# Tuning a nanobody against a bacterial HIT domain

The target was a HIT (histidine triad) domain-containing protein from a Candidatus Saccharibacteria bacterium. The site in question combined several β-strands with the surrounding loops and the N-terminal tail.

Target sequence: METKNDGQDVVVLETQYWRASLVSDQRSLGRMFVTLLEHKESLSELNEAEFRDLLFVTKSLEGSLRETYQPTHFNWSCLMNNAVRDCQPTHVHWHLHPRYDREVIVNGETFIDGNDDKIPHHASPETLEIIRSDLVNNIPEDI

The binder was a 112-residue nanobody, numbered here sequentially along its chain.

Starting sequence: EVQLVESGGGLVQAGGSLRLSCVASGIRLVDYLMAWYRQPPGNERDWVATILLSLPGYADSVKGRFTVSRDNAKNTLYLQMNSLEPEDTATYYCWDDENQIWGQGTLVTVSS

Here is the predicted structure of the unmutated complex.
């Protein structure tokens, strides 16, 4: 049973262990966090089931993004931020950044992957919901 | 300029409740990891709670008593503290992981 839209998250996919949610800043179209549902602070704390499930998540999300928006490639990073002195708690999550060599238009908004992407592009809530819906509809059935 | 301002601290009797707020300016809180820490008198800063999007995490010492939440429309992070104990006495800070900044802190004193 997938939890969707609990008030503030724009969920594309939820499994037993992971939730993939669109971030509002769509500086690369389809940008998501893929977040472990249980709070853990390091990849080495994950068990085999969590890692195996991540394989399913990556196939589902990349498949859907390929079908929906045809990015050229995907950047995945697990950034475990660290405050130099204060050892910051983290929460295991992956940044998924689809990358593009062309403009894509969704709901009248134009998304341009600038390669030097320090400039945010906050999609409207209506546009985020359209992105979510299109991605959900294109998740491959036979993974 | 990015700033985080905590409020809601004060003196409370053991067993009582307080709700702390952390209002952000100069950034949008909506997408990134935020946290609450506390620094008891004469001690180091300890992690209390984390929230990433809507997914919270808690230190064992506060599980079931404290609830972290955020209100994106108000750009505000909350910490609801129930069943307070004298050991919860501390200055409470919010933390923004994206910008690597702390708030100024709000003092909570729990008397027995």

Each mutant was built on the running best and compared with it. All structures and effects on binding were computed, and none was measured.

## The CDR loops

The starting nanobody had no reliable modelled position on the target, so its residues had no contacts to describe. The first mutant, S54D, put a negative charge in CDR2. It was expected to be a weaker binder. Its placement remained uncertain, leaving no structural explanation.

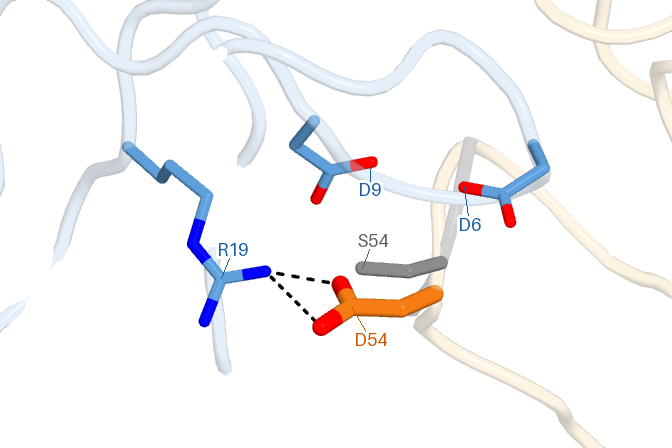
S54D near target D6, D9 and R19, with the old side chain in gray, the new one in orange and target residues in blue. In every panel, a dashed line is a polar contact in that particular model; the text goes by what most predictions agree on, which may be fewer bonds.

The next mutant touched all three loops: Y32W enlarged a CDR1 ring, S54A removed a CDR2 hydroxyl, and D97Y swapped a CDR3 acid for an aromatic. The result was a predicted loss, again without a dependable pose.

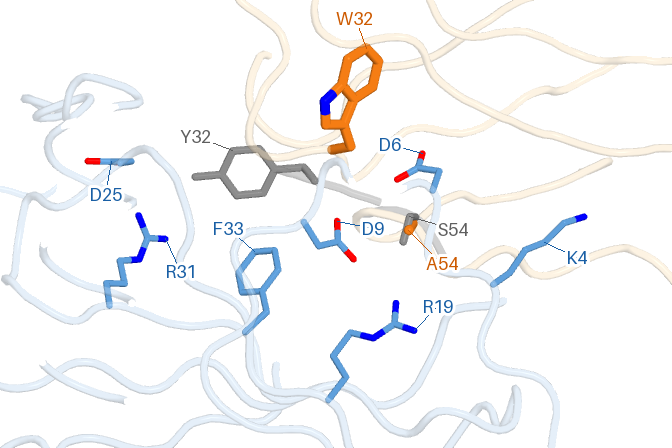
S54A and Y32W, shown with target residues including D9, R19, D25 and F33.

L53I, L55N and G57T brought two β-branched side chains and an amide into CDR2. This nanobody was also expected to bind more weakly than the start, and it found no settled position.

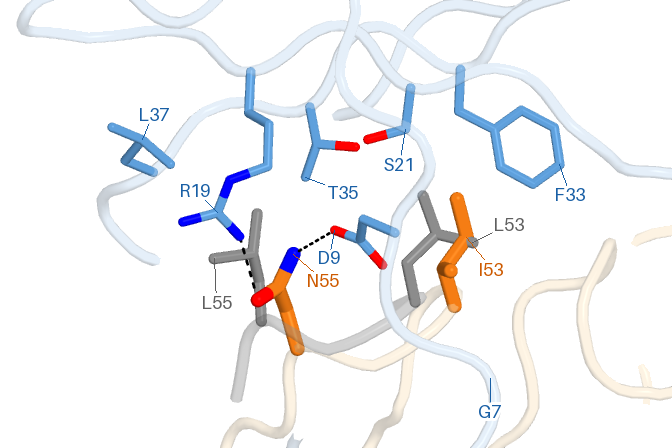
L55N and L53I near target D9, R19, F33, T35 and L37.

R28V removed a positive charge from CDR1, while L52I reshaped a CDR2 side chain and L55K added a charge nearby. Together they gave a predicted loss, with no trustworthy contacts to account for it.

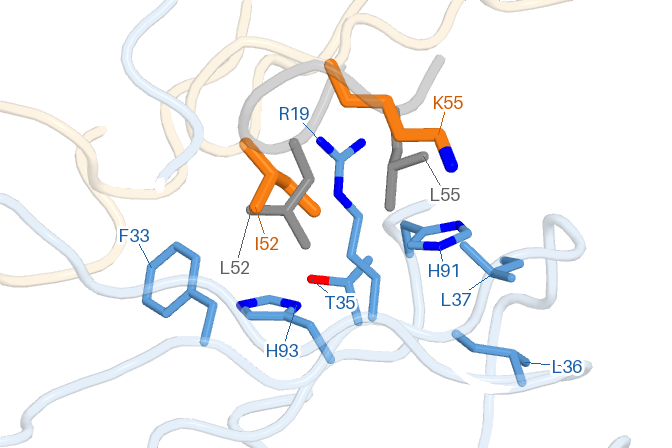
L52I and L55K near target F33, T35, H91 and H93.

S54N replaced the CDR2 serine with an amide, and W95L shrank a large ring at the base of CDR3. A weaker binder was predicted, and the complex stayed ill-defined.

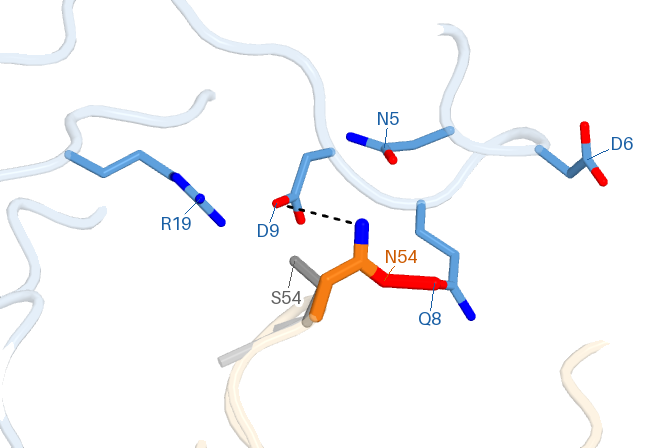
S54N beside target N5, D6, Q8, D9 and R19.

L33F added a ring to CDR1, and P56I removed a proline from CDR2. This mutant was expected to be a stronger binder and became the running best. It also had a well-defined pose, with binder F33 against target H93 and the backbone of I56 hydrogen-bonded to that of target E2. Proline lacks a backbone NH, so replacing it may have let CDR2 pair with the target's tail, while the new ring offered a flat surface to the histidine. Either mutation, or both, could have been responsible.

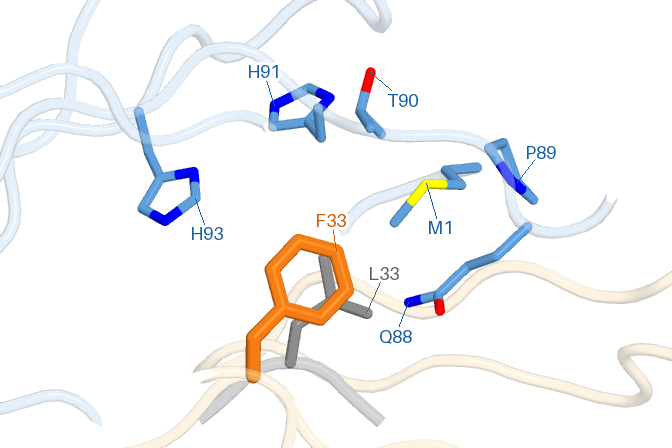
L33F among target M1, Q88, P89, H91 and H93.

## The target's strands and the loop around N82

In CDR3, D97 rested against target N82, and D97E lengthened it by one carbon. Predicted binding was essentially unchanged, so the aspartate stayed. The glutamate reached target L79 and N81 and formed hydrogen bonds with N81 and H93. Meanwhile, binder L55 shifted from target M1, E2 and H91 toward T3 and T35. The mutant seemed to have traded one set of contacts for an equally useful one.

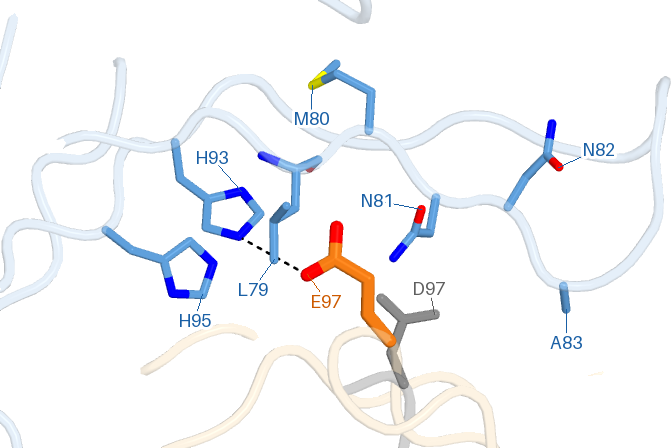
D97E with target L79, N81, N82 and H93.

R28Y, L52F and L55H put rings in three places. R28 had touched target H122, L52 had lain against target F33 and H93, and L55 had met M1, E2 and H91. The combination was a predicted gain, and all three were carried forward. Y28 and F52 kept their predecessors' partners, while H55 packed against and hydrogen-bonded to target T3, T35 and H91. Phenylalanine plausibly suited the aromatic patch on the strands, and histidine could engage polar groups that leucine could not, though their contributions were not separated.

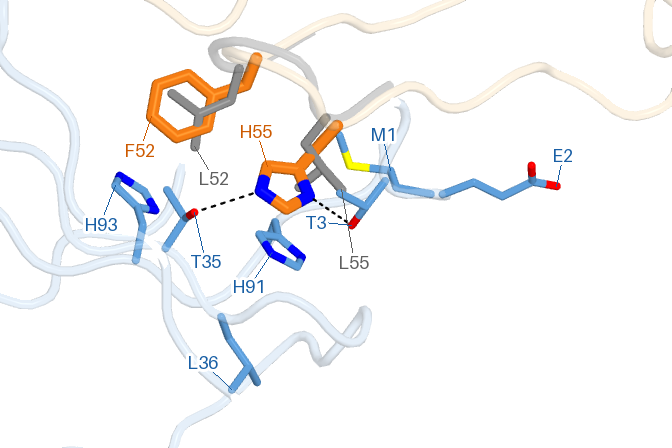
L55H and L52F near target T3, T35, H91 and H93.

Next came A35H, L53A and D97Y. Binder A35 had only grazed target Q88, L53 had covered target D9 and F33, and D97 had touched N81 and hydrogen-bonded to the backbone of N82. The mutant was expected to be a weaker binder. H35 made a new hydrogen bond to N82, and Y97 lay against N81 and V84. However, the aspartate's backbone bond was gone, A53 no longer reached target F33, and H55 exchanged its bond to T35 for one to the L36 backbone. The additions apparently did not make up for what was removed.

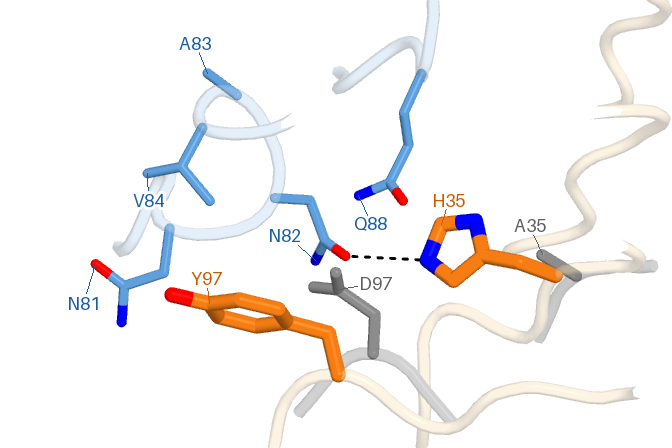
D97Y and A35H beside target N81, N82, V84 and Q88.

D31F, I56N and W95H followed. Binder D31 had nestled against target V23 and S24, hydrogen-bonding to the S24 side chain and the backbones of S24 and D25. I56 had paired with the backbone of E2, and W95 had just brushed Q88. The predicted loss was large, and the pose became unreliable. D31F was a natural suspect, since a phenyl ring cannot replace a carboxylate's hydrogen bonds, but the other mutations may have contributed.

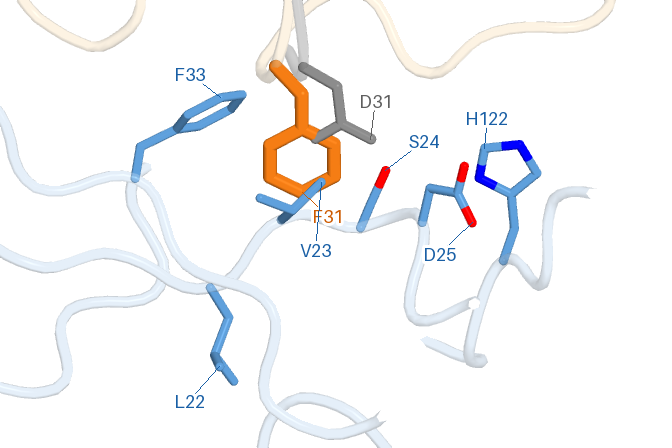
D31F, laid onto the earlier design's pose, beside target V23, S24 and D25.

F52H, S54N and D97N changed the ring on target F33 and H93, the serine bonded to R19 and the K4 backbone, and the aspartate bonded to N82. This mutant was expected to be a far weaker binder, and no clear complex emerged. Each swap looked modest, but together they made a hydrophobic contact more polar, enlarged a small hydrogen-bonding residue and removed a charge. Any of these might have unsettled the interface.

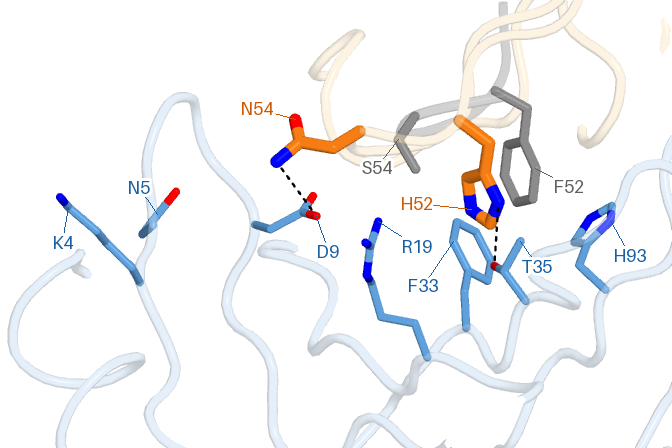
S54N and F52H near target K4, D9, R19, F33 and H93.

F52T removed the same ring from target F33 and H93, and came with Q100L, at a CDR3 residue that scarcely reached N82. The outcome was a steep predicted loss, with no stable placement. Because Q100 had so little contact, the likelier cause was that threonine was too small to cover the aromatic patch.

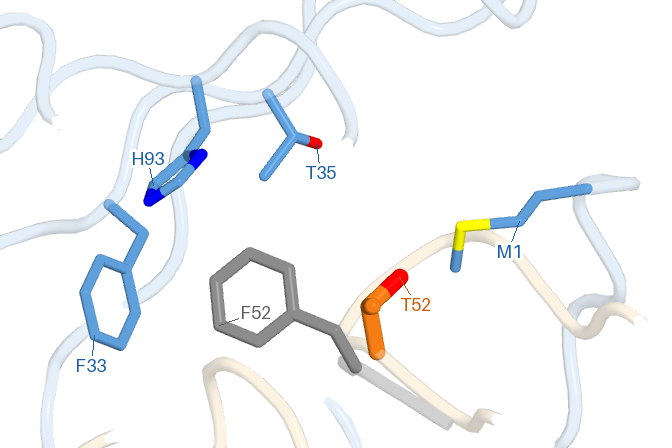
F52T, laid onto the earlier design's pose, with target M1, F33, T35 and H93.

## The rim at H122 and the surface around H91

Y28E put an acid where tyrosine had leaned on target H122, and G57S added a small side chain where glycine had faint contact with M1. A much weaker binder was predicted, and the pose was lost. These sparse contacts did not explain so large an effect, although the added charge or a change in CDR2's backbone preferences could have mattered.

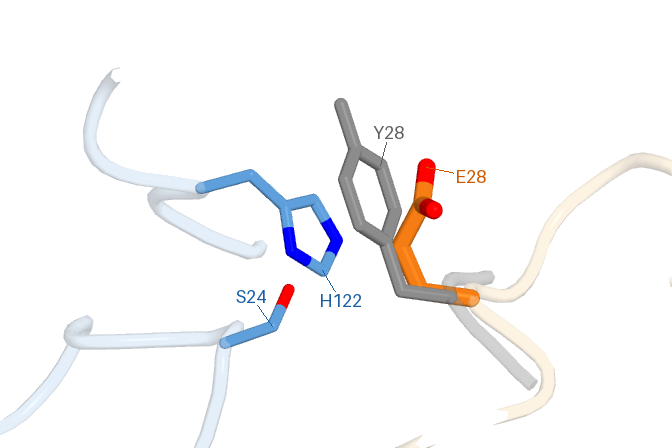
Y28E near target S24 and H122.

F33W enlarged the binder ring that sat against target H91 and H93. On its own, it caused a large predicted loss. The tryptophan kept both histidines and also reached M1 and T90, but binder D97 lost its hydrogen bond to the N82 backbone. The bulkier ring may have nudged the partners out of register, so touching more of the target did not mean fitting it better.

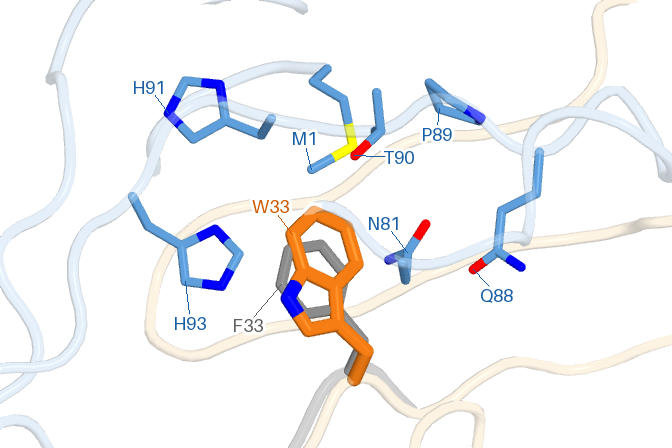
F33W among target M1, T90, H91 and H93.

G57W put the largest side chain in place of the glycine that skimmed target M1. It was expected to make a stronger binder, and it joined the running best. W57 spread across M1, H39, P89 and H91 and hydrogen-bonded to H39. Nearby, the S54 backbone gained a bond to target D9 and Y58 met E2, although binder Y37 lost its bond to Q88 and H55 gave up some packing. The indole probably filled vacant space, with methionine, proline and histidine all offering good surfaces for a broad ring.

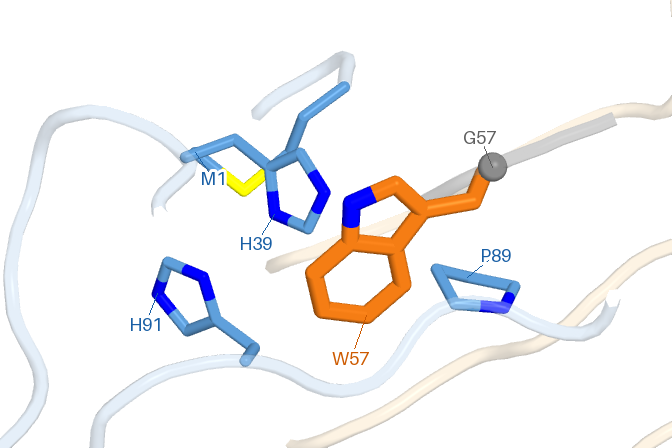
G57W against target M1, H39, P89 and H91.

## CDR2 and the target's N-terminal tail

H55Q, W57E and Y58P replaced three CDR2 rings. H55 had touched target M1 and hydrogen-bonded to T3 and T35, W57 had covered the patch around P89, and Y58 had rested on E2. Predicted binding fell sharply, and the model no longer placed the nanobody with confidence. Glutamate was presumably a poor substitute for the indole's surface, and proline may have distorted the backbone, but no single cause could be picked out.

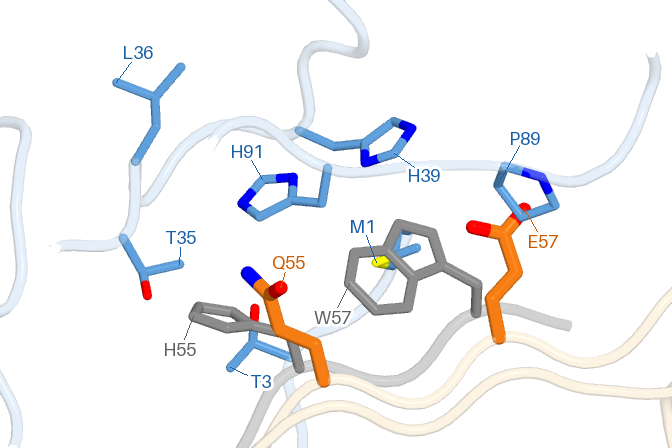
H55Q and W57E near target M1, T3, T35, H39, P89 and H91.

Y28Q, H55F and W95Y altered the residue on target H122, the histidine bonded to T3 and T35, and the ring at the edge of Q88. This was a predicted gain, and all three mutations were kept. Q28 still met H122, and Y95 made only glancing contact with R85. F55 gave up the histidine's hydrogen bonds and packed against target M1, T35 and L37. That fairly hydrophobic setting may have rewarded packing more than polar bonds, though H55F was not tried alone.

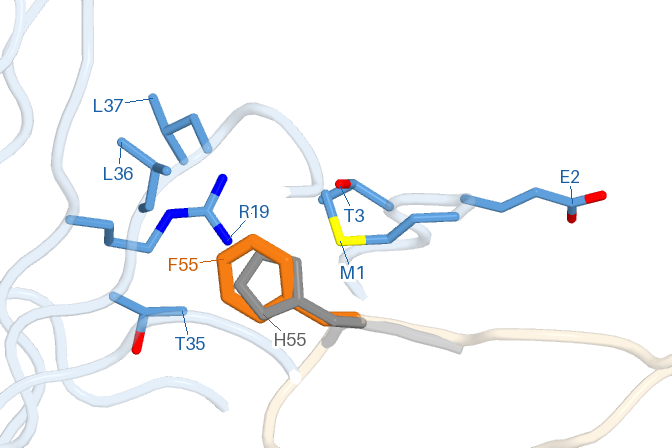
H55F with target M1, T3, T35 and L37.

Y58I replaced the tyrosine resting on target E2 with a branched aliphatic side chain. Binding was expected to be about the same, and the tyrosine was retained. I58 had no consistent contact with the target, suggesting that the packing on E2 had contributed little.

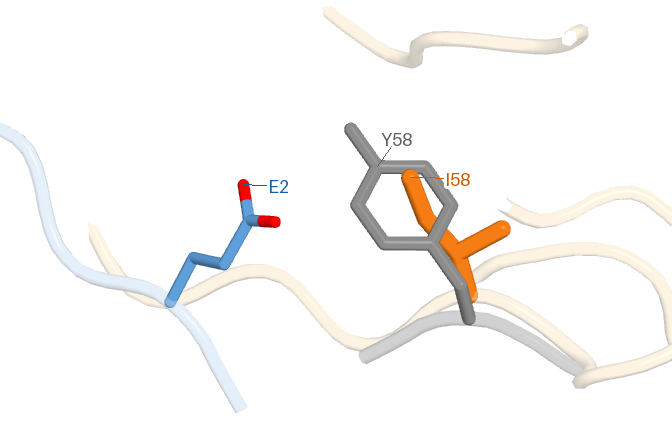
Y58I beside target E2.

## The assembled interface

The best design overall carried R28Q, L33F, L52F, L55F, P56I, G57W and W95Y. It had a confidently modelled interface and was expected to be a far stronger binder than the start.

Final sequence: EVQLVESGGGLVQAGGSLRLSCVASGIQLVDYFMAWYRQPPGNERDWVATIFLSFIWYADSVKGRFTVSRDNAKNTLYLQMNSLEPEDTATYYCYDDENQIWGQGTLVTVSS

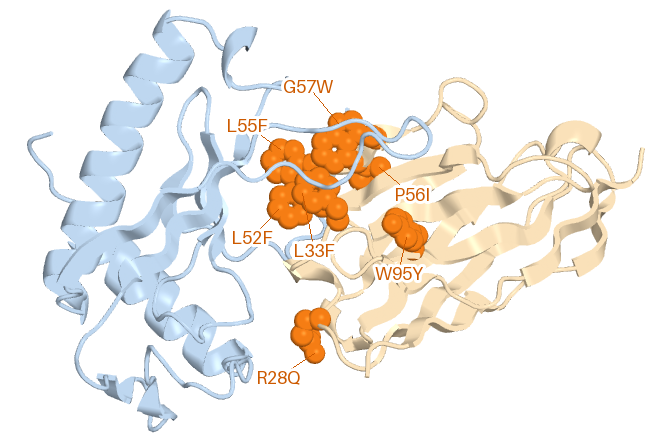
The final complex, with the target in pale blue, the binder in pale orange and side chains that differ from the start as orange spheres.

## What this target wants from a binder

The predictions favored aromatic packing, mostly from CDR2. Binder F52 covered target F33 and H93, with L53 beside it, while F55 lay on M1, T35 and L37. W57 covered M1, H39, P89 and H91, and was the only gain traced to a single mutation. Size mattered too: at binder position 33, against target N81 and H93, phenylalanine was strongly preferred to tryptophan.

Around those rings, the favored design kept small polar residues and an available backbone. Binder D31 bonded to the target's S24–D25 loop, S54 to D9 and R19, and D97 to N82 and Q88. The backbones of S54 and I56 paired with target K4 and E2, which argued against proline at 56. Binder Y37, W47 and T50 met the loop around Q88, and R70 and N72 bonded to Q8, though none of these was varied.

There was latitude for glutamate at binder position 97 and isoleucine at 58. The predictions advised against extra bulk at 33 and, less firmly because these came in combinations, against polar residues at 52, replacing D31 or S54, trimming L53, or placing an acid at 28 or 57.